Designing a minibinder against HtpX

This site on the heat-shock protein HtpX of Corynebacterium yudongzhengii mixes hydrophobic side chains with many charged ones. A binder has to cover the greasy patches while giving nearby charges either a partner or access to water.

Target sequence: MRDEERSNRRRKILFVCEHNTGRSQIASVIARHHAEDRALIRSVGPDPQPIGNAEIVNQLNERGYDTSLVYPKELTSRTIYESDYVVLIGGDELDGFRDNAAEEWHIDDPETMDADGVSKVIDDIDARVRNLLEQEGVLD

Starting minibinder, 66 residues: QEFSEEEFFWEVENIYYKLTKEFGVNFNDLLLKFLENPELAKEFKKDKEKVEKKMRKLYEEELKKQ

Computed backbone of the complex, before any changes:
């Protein structure tokens, strides 16, 4: 009873990027790690694609993150409707979702970046995620 | 409370993540089986804790096959 009520109260934080291959996956992996059971975290994209840049998953694993939930997920209107906090990560390609977004992060797609570029994108997203989780009261 | 299909995805992914963190093994095919399981989705609408216990049991059974 109490556990079910507590589960129903958890914030649902949704990260969105165009292809759900890099930016939103990175954000969700980092956010899930730090929020633990204090929030529910998902990532989606309007045009989900297979992940082609192995540096993304490899570097997340090297930093100690669990990547078991890294797979392409399609954004639906119900996914956004069910979310308590939506973060758009990218640029103009996501304009159609702006009215539902709490935040927009302008970050270049790491899919075509080398290892140094991927590392800098992860550092940038890490800082933004930690600030967001602190603001929402769910940071460890 | 009335639960949507989307709420099922949120909770199942969270439960699966906790299992992979606890046991250190990812069975990607098993996650998909949970997400696509209509009886699990039906039971979720009634009792979320029962779904978590069932997922753990099935996950542990998968571990024994290894």

All structures and outcomes here are computed, and none is confirmed by experiment. Each step alters the best design so far and is compared with it, and only improvements are carried forward. Residues belong to the binder unless marked as the target's.

Step 1. Do p.Gln1Glu, p.Trp10Phe and p.Thr20Val sacrifice predicted binding strength?

Result: No, predicted strength is about the same, so the starting design stays. On helix 1, the smaller Phe10 loses target Leu14 but keeps tryptophan's other partners, including target Leu40, Ile41 and Arg42. Val20 rests against target Ser68 without threonine's hydrogen bonds, and Glu1 makes no lasting contact.

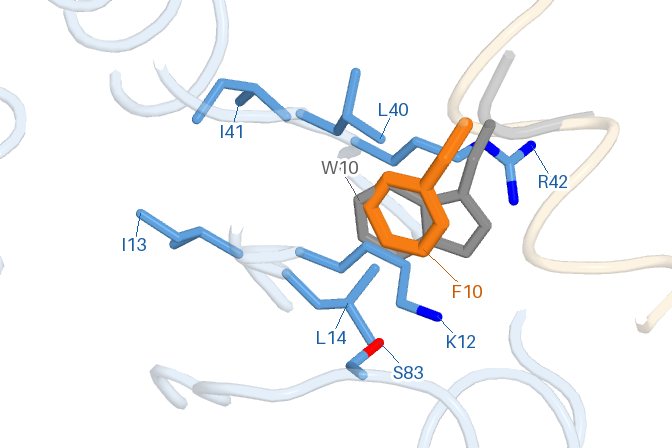
The p.Trp10Phe site, with the old side chain gray, the new one orange, and target residues including Leu14, Leu40 and Arg42 blue. Only one of the repeated predictions is pictured each time, with dashes for its possible hydrogen bonds; only those that persist from model to model count as bonds in the text.

Step 2. Judge the variant with p.Asn28Gln and p.Leu32Phe: does predicted binding drop?

Result: No, predicted binding climbs, and both substitutions are kept. These helix 2 positions previously had no steady partner. Now Gln28 hydrogen-bonds to the backbone of target Ser68 and Val70, and Phe32 lies against target Tyr71. Longer reach at either position may explain the gain.

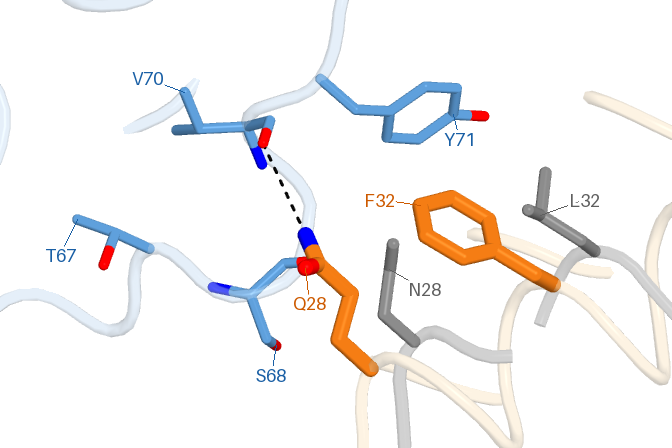
Substitutions p.Asn28Gln and p.Leu32Phe beside target Ser68, Val70 and Tyr71.

Step 3. With p.Gln1Lys, p.Trp10His and p.Glu11Ala, is modelled binding increased, decreased or unchanged?

Result: Greatly decreased in the model. Of tryptophan's broad patch, His10 retains only target Leu40 and Arg42, and nearby Asn14 loses its contacts. Positions 1 and 11 were contributing little contact, so the smaller, more polar ring is the likeliest cause.

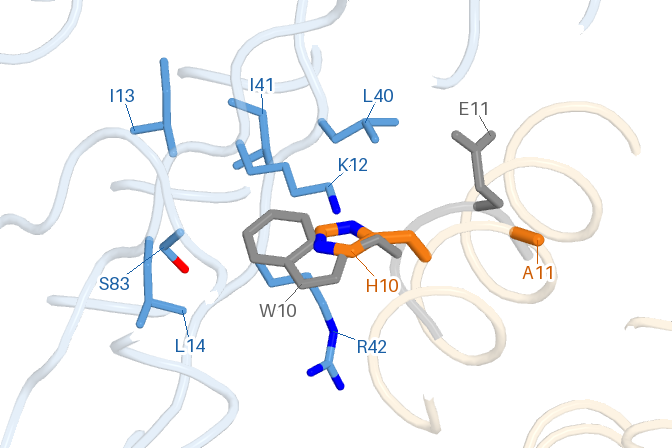
Substitutions p.Trp10His and p.Glu11Ala near target Lys12, Leu40 and Arg42.

Step 4. Do p.Phe3Lys, p.Thr20Lys and p.Leu31Trp cost anything in predicted binding?

Result: Yes, much predicted binding is lost, and the binder cannot be placed reliably. Phe3 previously met target Glu82, while Leu31 sat against target Leu69 and Tyr71. Tryptophan may be too bulky there, but the lysines could also be responsible.

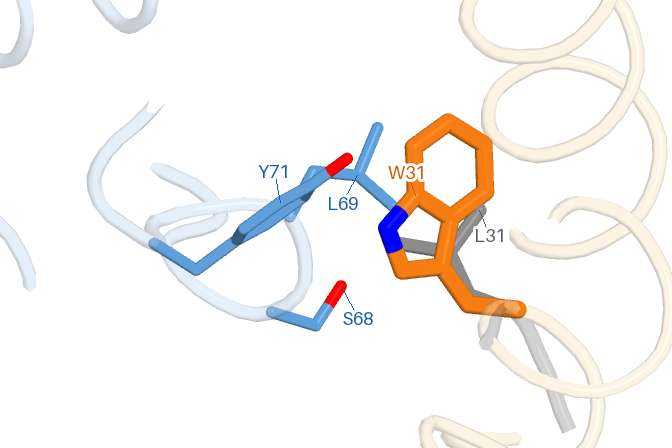
Substitution p.Leu31Trp with target Ser68, Leu69 and Tyr71.

Step 5. How do p.Tyr16Phe, p.Tyr17Arg and p.Leu31Asn affect the computed favourability of binding?

Result: Computed favourability falls sharply, leaving the bound arrangement uncertain. All three original side chains touched target Leu69, so polar replacements at 17 and 31 plausibly strip its hydrophobic cover. Arg17 might also repel target Arg32, and Phe16 has no hydroxyl to offer target Ser68.

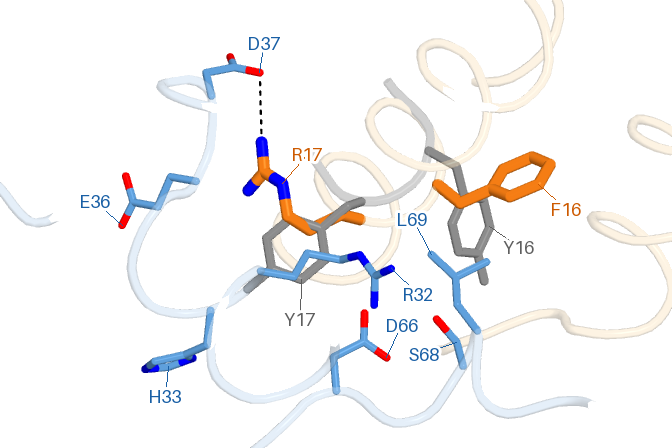
Substitutions p.Tyr16Phe and p.Tyr17Arg near target Arg32, Ser68 and Leu69.

Step 6. Compared with the best design so far, do p.Gln28Leu and p.Phe32Trp improve predicted binding?

Result: No, predicted binding declines steeply. Leucine's side chain cannot reproduce the hydrogen bonds from Gln28 to the target backbone, and Tyr16 loses target Ser68 and Leu69. Trp32 still meets target Tyr71, but its larger ring finds no new partner.

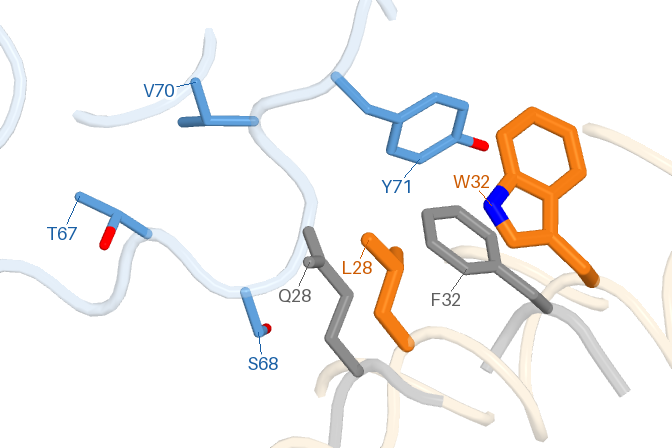
Substitutions p.Gln28Leu and p.Phe32Trp beside target Ser68, Val70 and Tyr71.

Step 7. Do p.Phe3Glu, p.Glu13Trp and p.Asn14Trp sacrifice predicted binding strength?

Result: Yes, the predicted loss is large, and no dependable complex emerges. Glu13 had formed a salt bridge with target Arg42 and a hydrogen bond with target Tyr71, while Asn14 bonded to target Asp37. Bulky rings probably disrupt this polar network, and Glu3 may repel target Glu82.

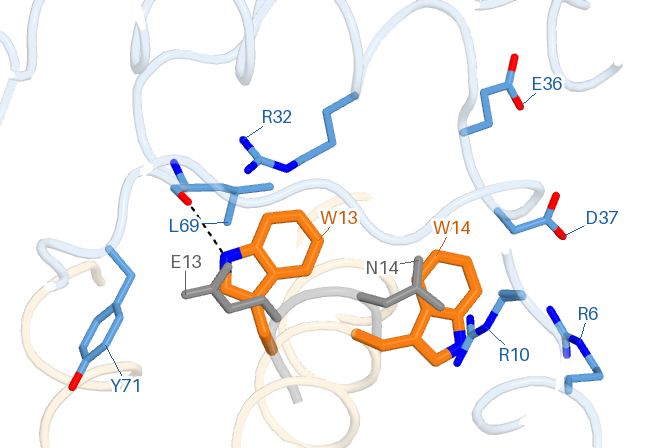
Substitutions p.Glu13Trp and p.Asn14Trp near target Asp37, Leu69 and Tyr71.

Step 8. Judge the variant with p.Trp10Phe, p.Asn14Leu and p.Phe32Leu: does modelled binding drop?

Result: No, modelled binding holds roughly steady, and nothing is kept. Leu14 trades a hydrogen bond to target Asp37 for packing against target Arg10 and Asp37, perhaps an even exchange. Phe10 covers much of tryptophan's patch, and Leu32 here still reaches target Tyr71.

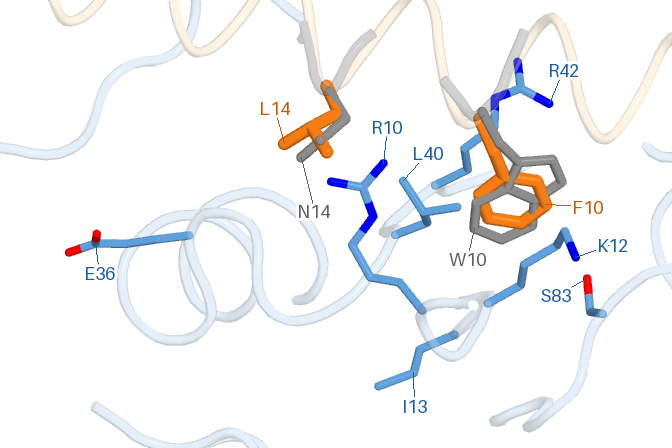
Substitutions p.Trp10Phe and p.Asn14Leu with target Arg10, Leu40 and Arg42.

Step 9. With p.Phe3Tyr, p.Trp10Phe and p.Glu52Arg, is predicted binding increased, decreased or unchanged?

Result: Essentially unchanged in the prediction, so the variant is set aside. Tyr3 lets go of target Glu82, and position 52 has no steady target contact in either form. Phe10 again appears an adequate stand-in for tryptophan, with neighbouring Phe9 joining it against target Arg42.

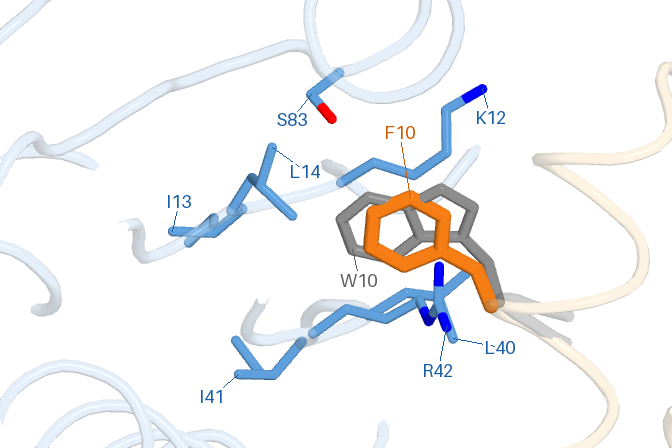
Substitution p.Trp10Phe among target Lys12, Leu40, Ile41 and Arg42.

Step 10. Do p.Glu7Asp, p.Trp10Phe and p.Asn14His cost anything in predicted binding?

Result: No, predicted binding gains, and all three are carried forward. Asp7 preserves the salt bridge to target Lys12. His14 keeps the hydrogen bond to target Asp37 and adds one to target Arg10, as suits a ring that can both donate and accept. Since earlier Phe10 variants only tied, His14 is a plausible contributor, though it is not tested alone.

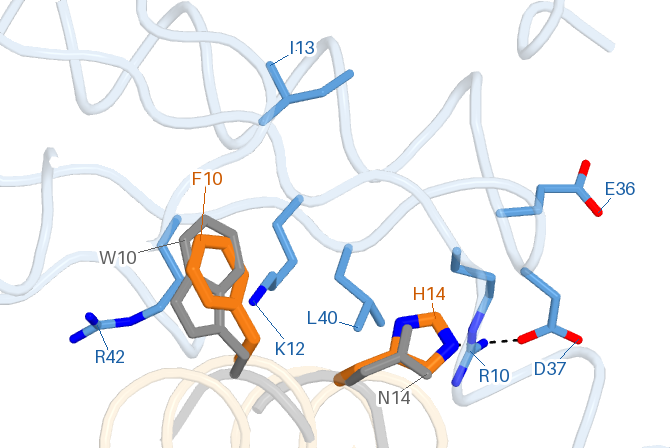
Substitutions p.Trp10Phe and p.Asn14His with target Arg10, Asp37 and Leu40.

Step 11. How do p.Glu6Ala, p.Phe9Leu and p.Leu31Phe affect the computed favourability of binding?

Result: Computed favourability goes down. On helix 1, Ala6 gives up glutamate's salt bridge to target Arg42 and hydrogen bond to target Thr79, touching only target Glu82. Leu9 and Phe31 keep their predecessors' partners, which points to the missing carboxylate as the likely cause.

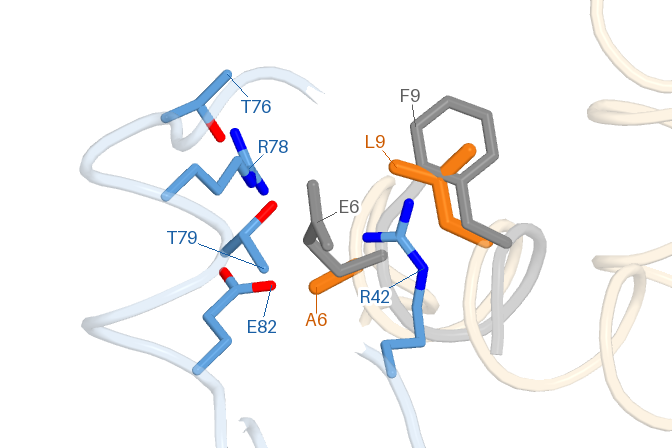
Substitutions p.Glu6Ala and p.Phe9Leu near target Arg42, Thr79 and Glu82.

Step 12. Compared with the best design so far, do p.Glu6Gln, p.Lys21Tyr and p.Leu31Phe improve predicted binding?

Result: No, predicted binding declines severely, with no trustworthy placement of the binder. Neutral Gln6 cannot form a salt bridge with target Arg42, and Tyr21 removes a positive charge beside target Asp66. Either could matter, as could Phe31, which this variant shares with the previous one.

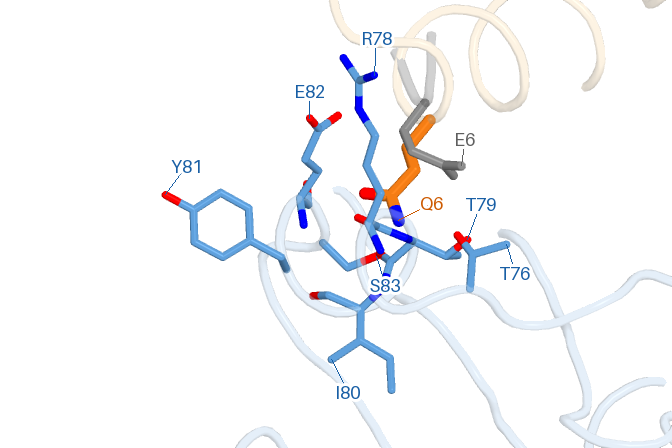
Substitution p.Glu6Gln, laid onto the earlier design's pose, near target Arg78, Thr79 and Glu82.

Step 13. Do p.Glu11Val, p.Lys48Leu and p.Glu49Arg sacrifice modelled binding strength?

Result: Yes, a great deal of modelled strength is sacrificed. In the best design so far, Glu11 pairs with target Arg10 and leans on target Leu40. Valine loses the salt bridge and only grazes that leucine. Removing Lys48 from beside the like charge of target Arg10 apparently cannot compensate, and Arg49 finds no partner.

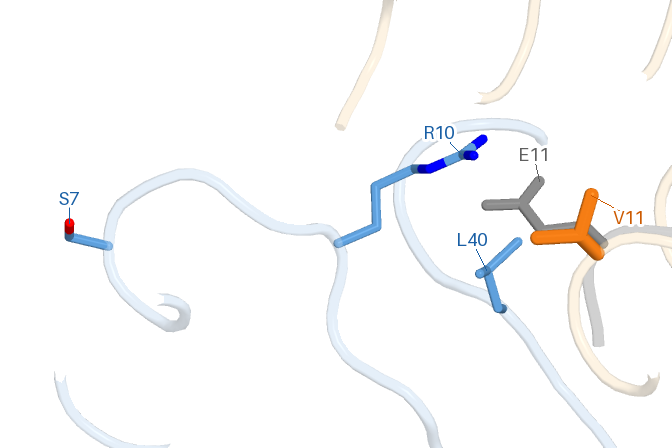
Substitution p.Glu11Val with target Ser7, Arg10 and Leu40.

Step 14. Judge the variant with p.Asp7Asn, p.His14Gln and p.Thr20Asp: does predicted binding drop?

Result: Yes, predicted binding drops heavily, and the complex is too uncertain to show new contacts. Asn7 lacks the charge that paired with target Lys12, and Gln14 may not bridge target Arg10 and Asp37 as histidine does. Asp20 could also repel target Asp66.

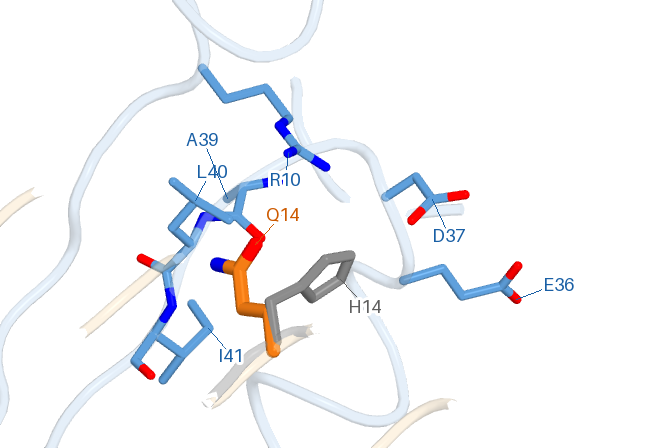
Substitution p.His14Gln, laid onto the earlier design's pose, near target Arg10, Asp37 and Leu40.

Step 15. With p.Phe10Gln and p.Leu35Val, is computed binding increased, decreased or unchanged?

Result: Computed binding is strongly decreased. Gln10 loses target Ile41, while Phe9 and Glu13 stop packing against target Arg42. Position 35 only brushes target Tyr71 either way, so losing the aromatic ring seems the better explanation.

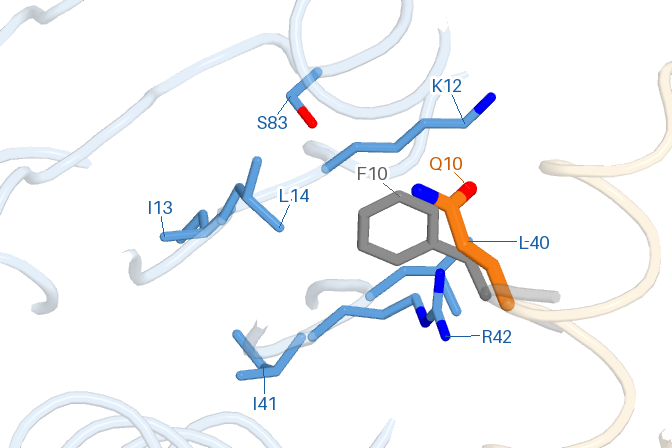
Substitution p.Phe10Gln among target Lys12, Leu40, Ile41 and Arg42.

Step 16. Do p.Phe9Ile, p.Thr20Val and p.Lys57Glu cost anything in predicted binding?

Result: No, predicted binding improves, and all three are kept. Ile9 still meets target Arg42, and Val20 stays against target Ser68 while giving up hydrogen bonds to it and target Asp66. Glu57 has no steady target contact. Asp7 gains a salt bridge to target Arg9, but the substituted residues' own contacts do not explain the improvement.

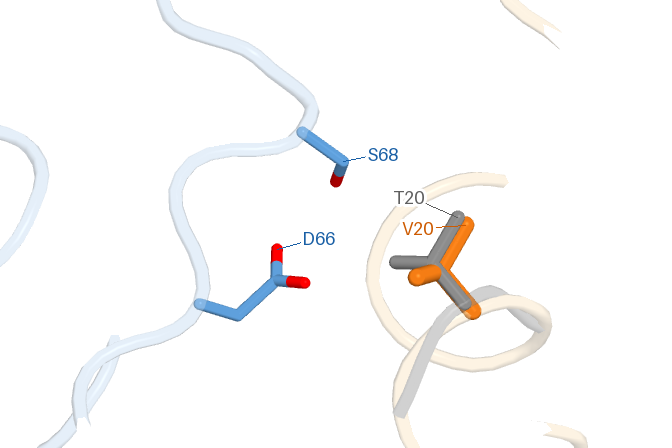
Substitution p.Thr20Val beside target Asp66 and Ser68.

Step 17. How do p.Gln1Asp, p.Phe10Leu and p.Phe32Met affect the computed favourability of binding?

Result: Computed favourability goes far down. Leu10 misses target Ile41, as histidine and glutamine did, suggesting that hydrophobicity alone cannot replace a broad ring. Met32 retains target Tyr71 and Asp1 stays unengaged, although neither can be ruled out as a cause.

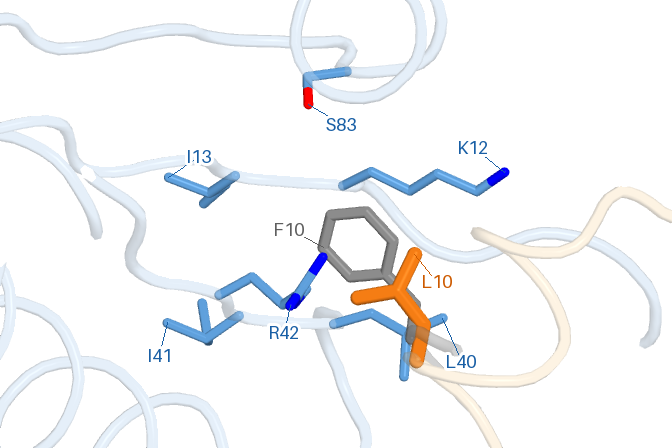
Substitution p.Phe10Leu among target Lys12, Leu40, Ile41 and Arg42.

Step 18. Compared with the best design so far, do p.Glu11Ser and p.Val20Phe improve modelled binding?

Result: No, modelled binding declines sharply. Short, neutral Ser11 loses target Arg10 and Leu40. Salt bridges from Asp7 to target Arg9 and from Lys18 to target Asp37 also disappear. Phe20 adds packing against target Asp66, but its bulk may suit that polar loop poorly.

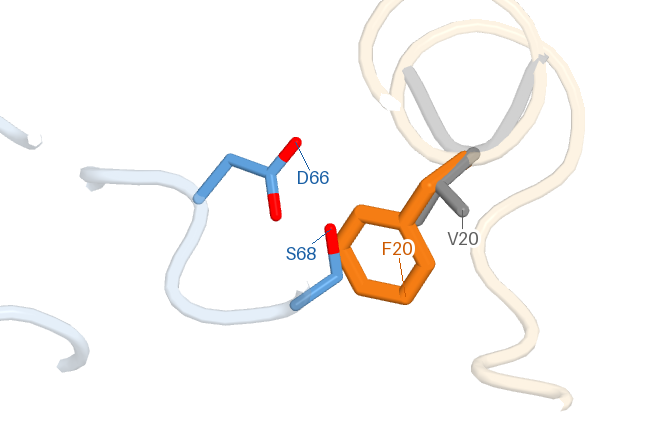
Substitution p.Val20Phe beside target Asp66 and Ser68.

Step 19. Do p.Lys18Phe and p.Gln28Tyr sacrifice predicted binding strength?

Result: Yes, predicted strength falls. Phe18 lies against target Glu36 and Asp37, replacing a salt bridge with a nonpolar ring beside acids, probably a poor trade. Tyr28 settles against target Tyr71, which Gln28 only skims, without rescuing the variant.

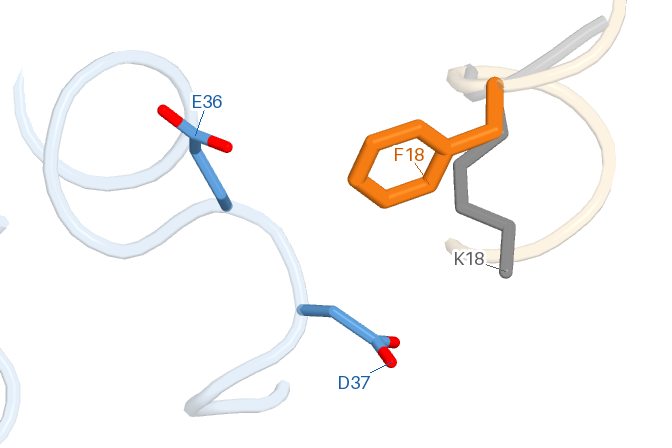
Substitution p.Lys18Phe beside target Glu36 and Asp37.

The best design overall comes from step 16 and carries p.Glu7Asp, p.Phe9Ile, p.Trp10Phe, p.Asn14His, p.Thr20Val, p.Asn28Gln, p.Leu32Phe and p.Lys57Glu. It is predicted to bind far better than the starting design, with a confidently modelled interface.

Final sequence: QEFSEEDFIFEVEHIYYKLVKEFGVNFQDLLFKFLENPELAKEFKKDKEKVEKKMRELYEEELKKQ

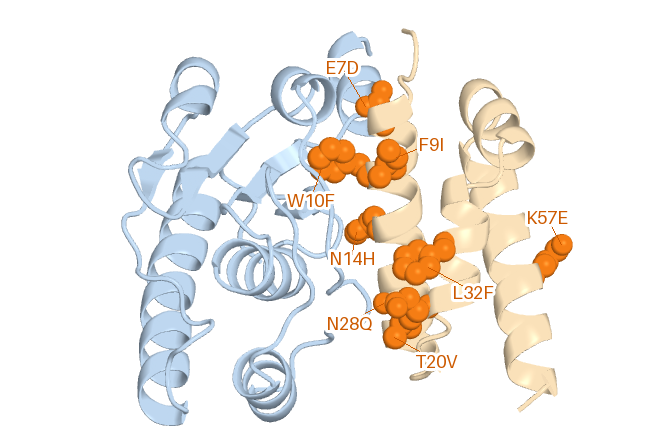
The final complex, with the target pale blue, the binder pale orange and side chains that differ from the start as orange spheres.

Because substitutions always come in groups, the preferences at individual positions are inferences. The predictions favour an interface carried by helix 1, with phenylalanine or tryptophan at position 10 covering target Lys12, Leu40, Ile41 and Arg42. Around that ring they favour complementary charges: Glu6 and Glu13 for target Arg42, an acid at 7 for target Lys12, Glu11 for target Arg10, and Lys18 for target Asp37. Histidine suits position 14, where it links target Arg10 and Asp37.

Farther along, the predictions favour Tyr17 against target Arg32 and a compact valine or threonine at 20 beside target Ser68. Helix 2 adds Leu31 and Phe32 against target Tyr71, with Gln28 nearby, although its hydrogen bonds do not persist in the final model. The predictions disfavour variants that put histidine, glutamine or leucine at 10, remove the paired charges, bring bulk or charge to 20, or replace Leu31.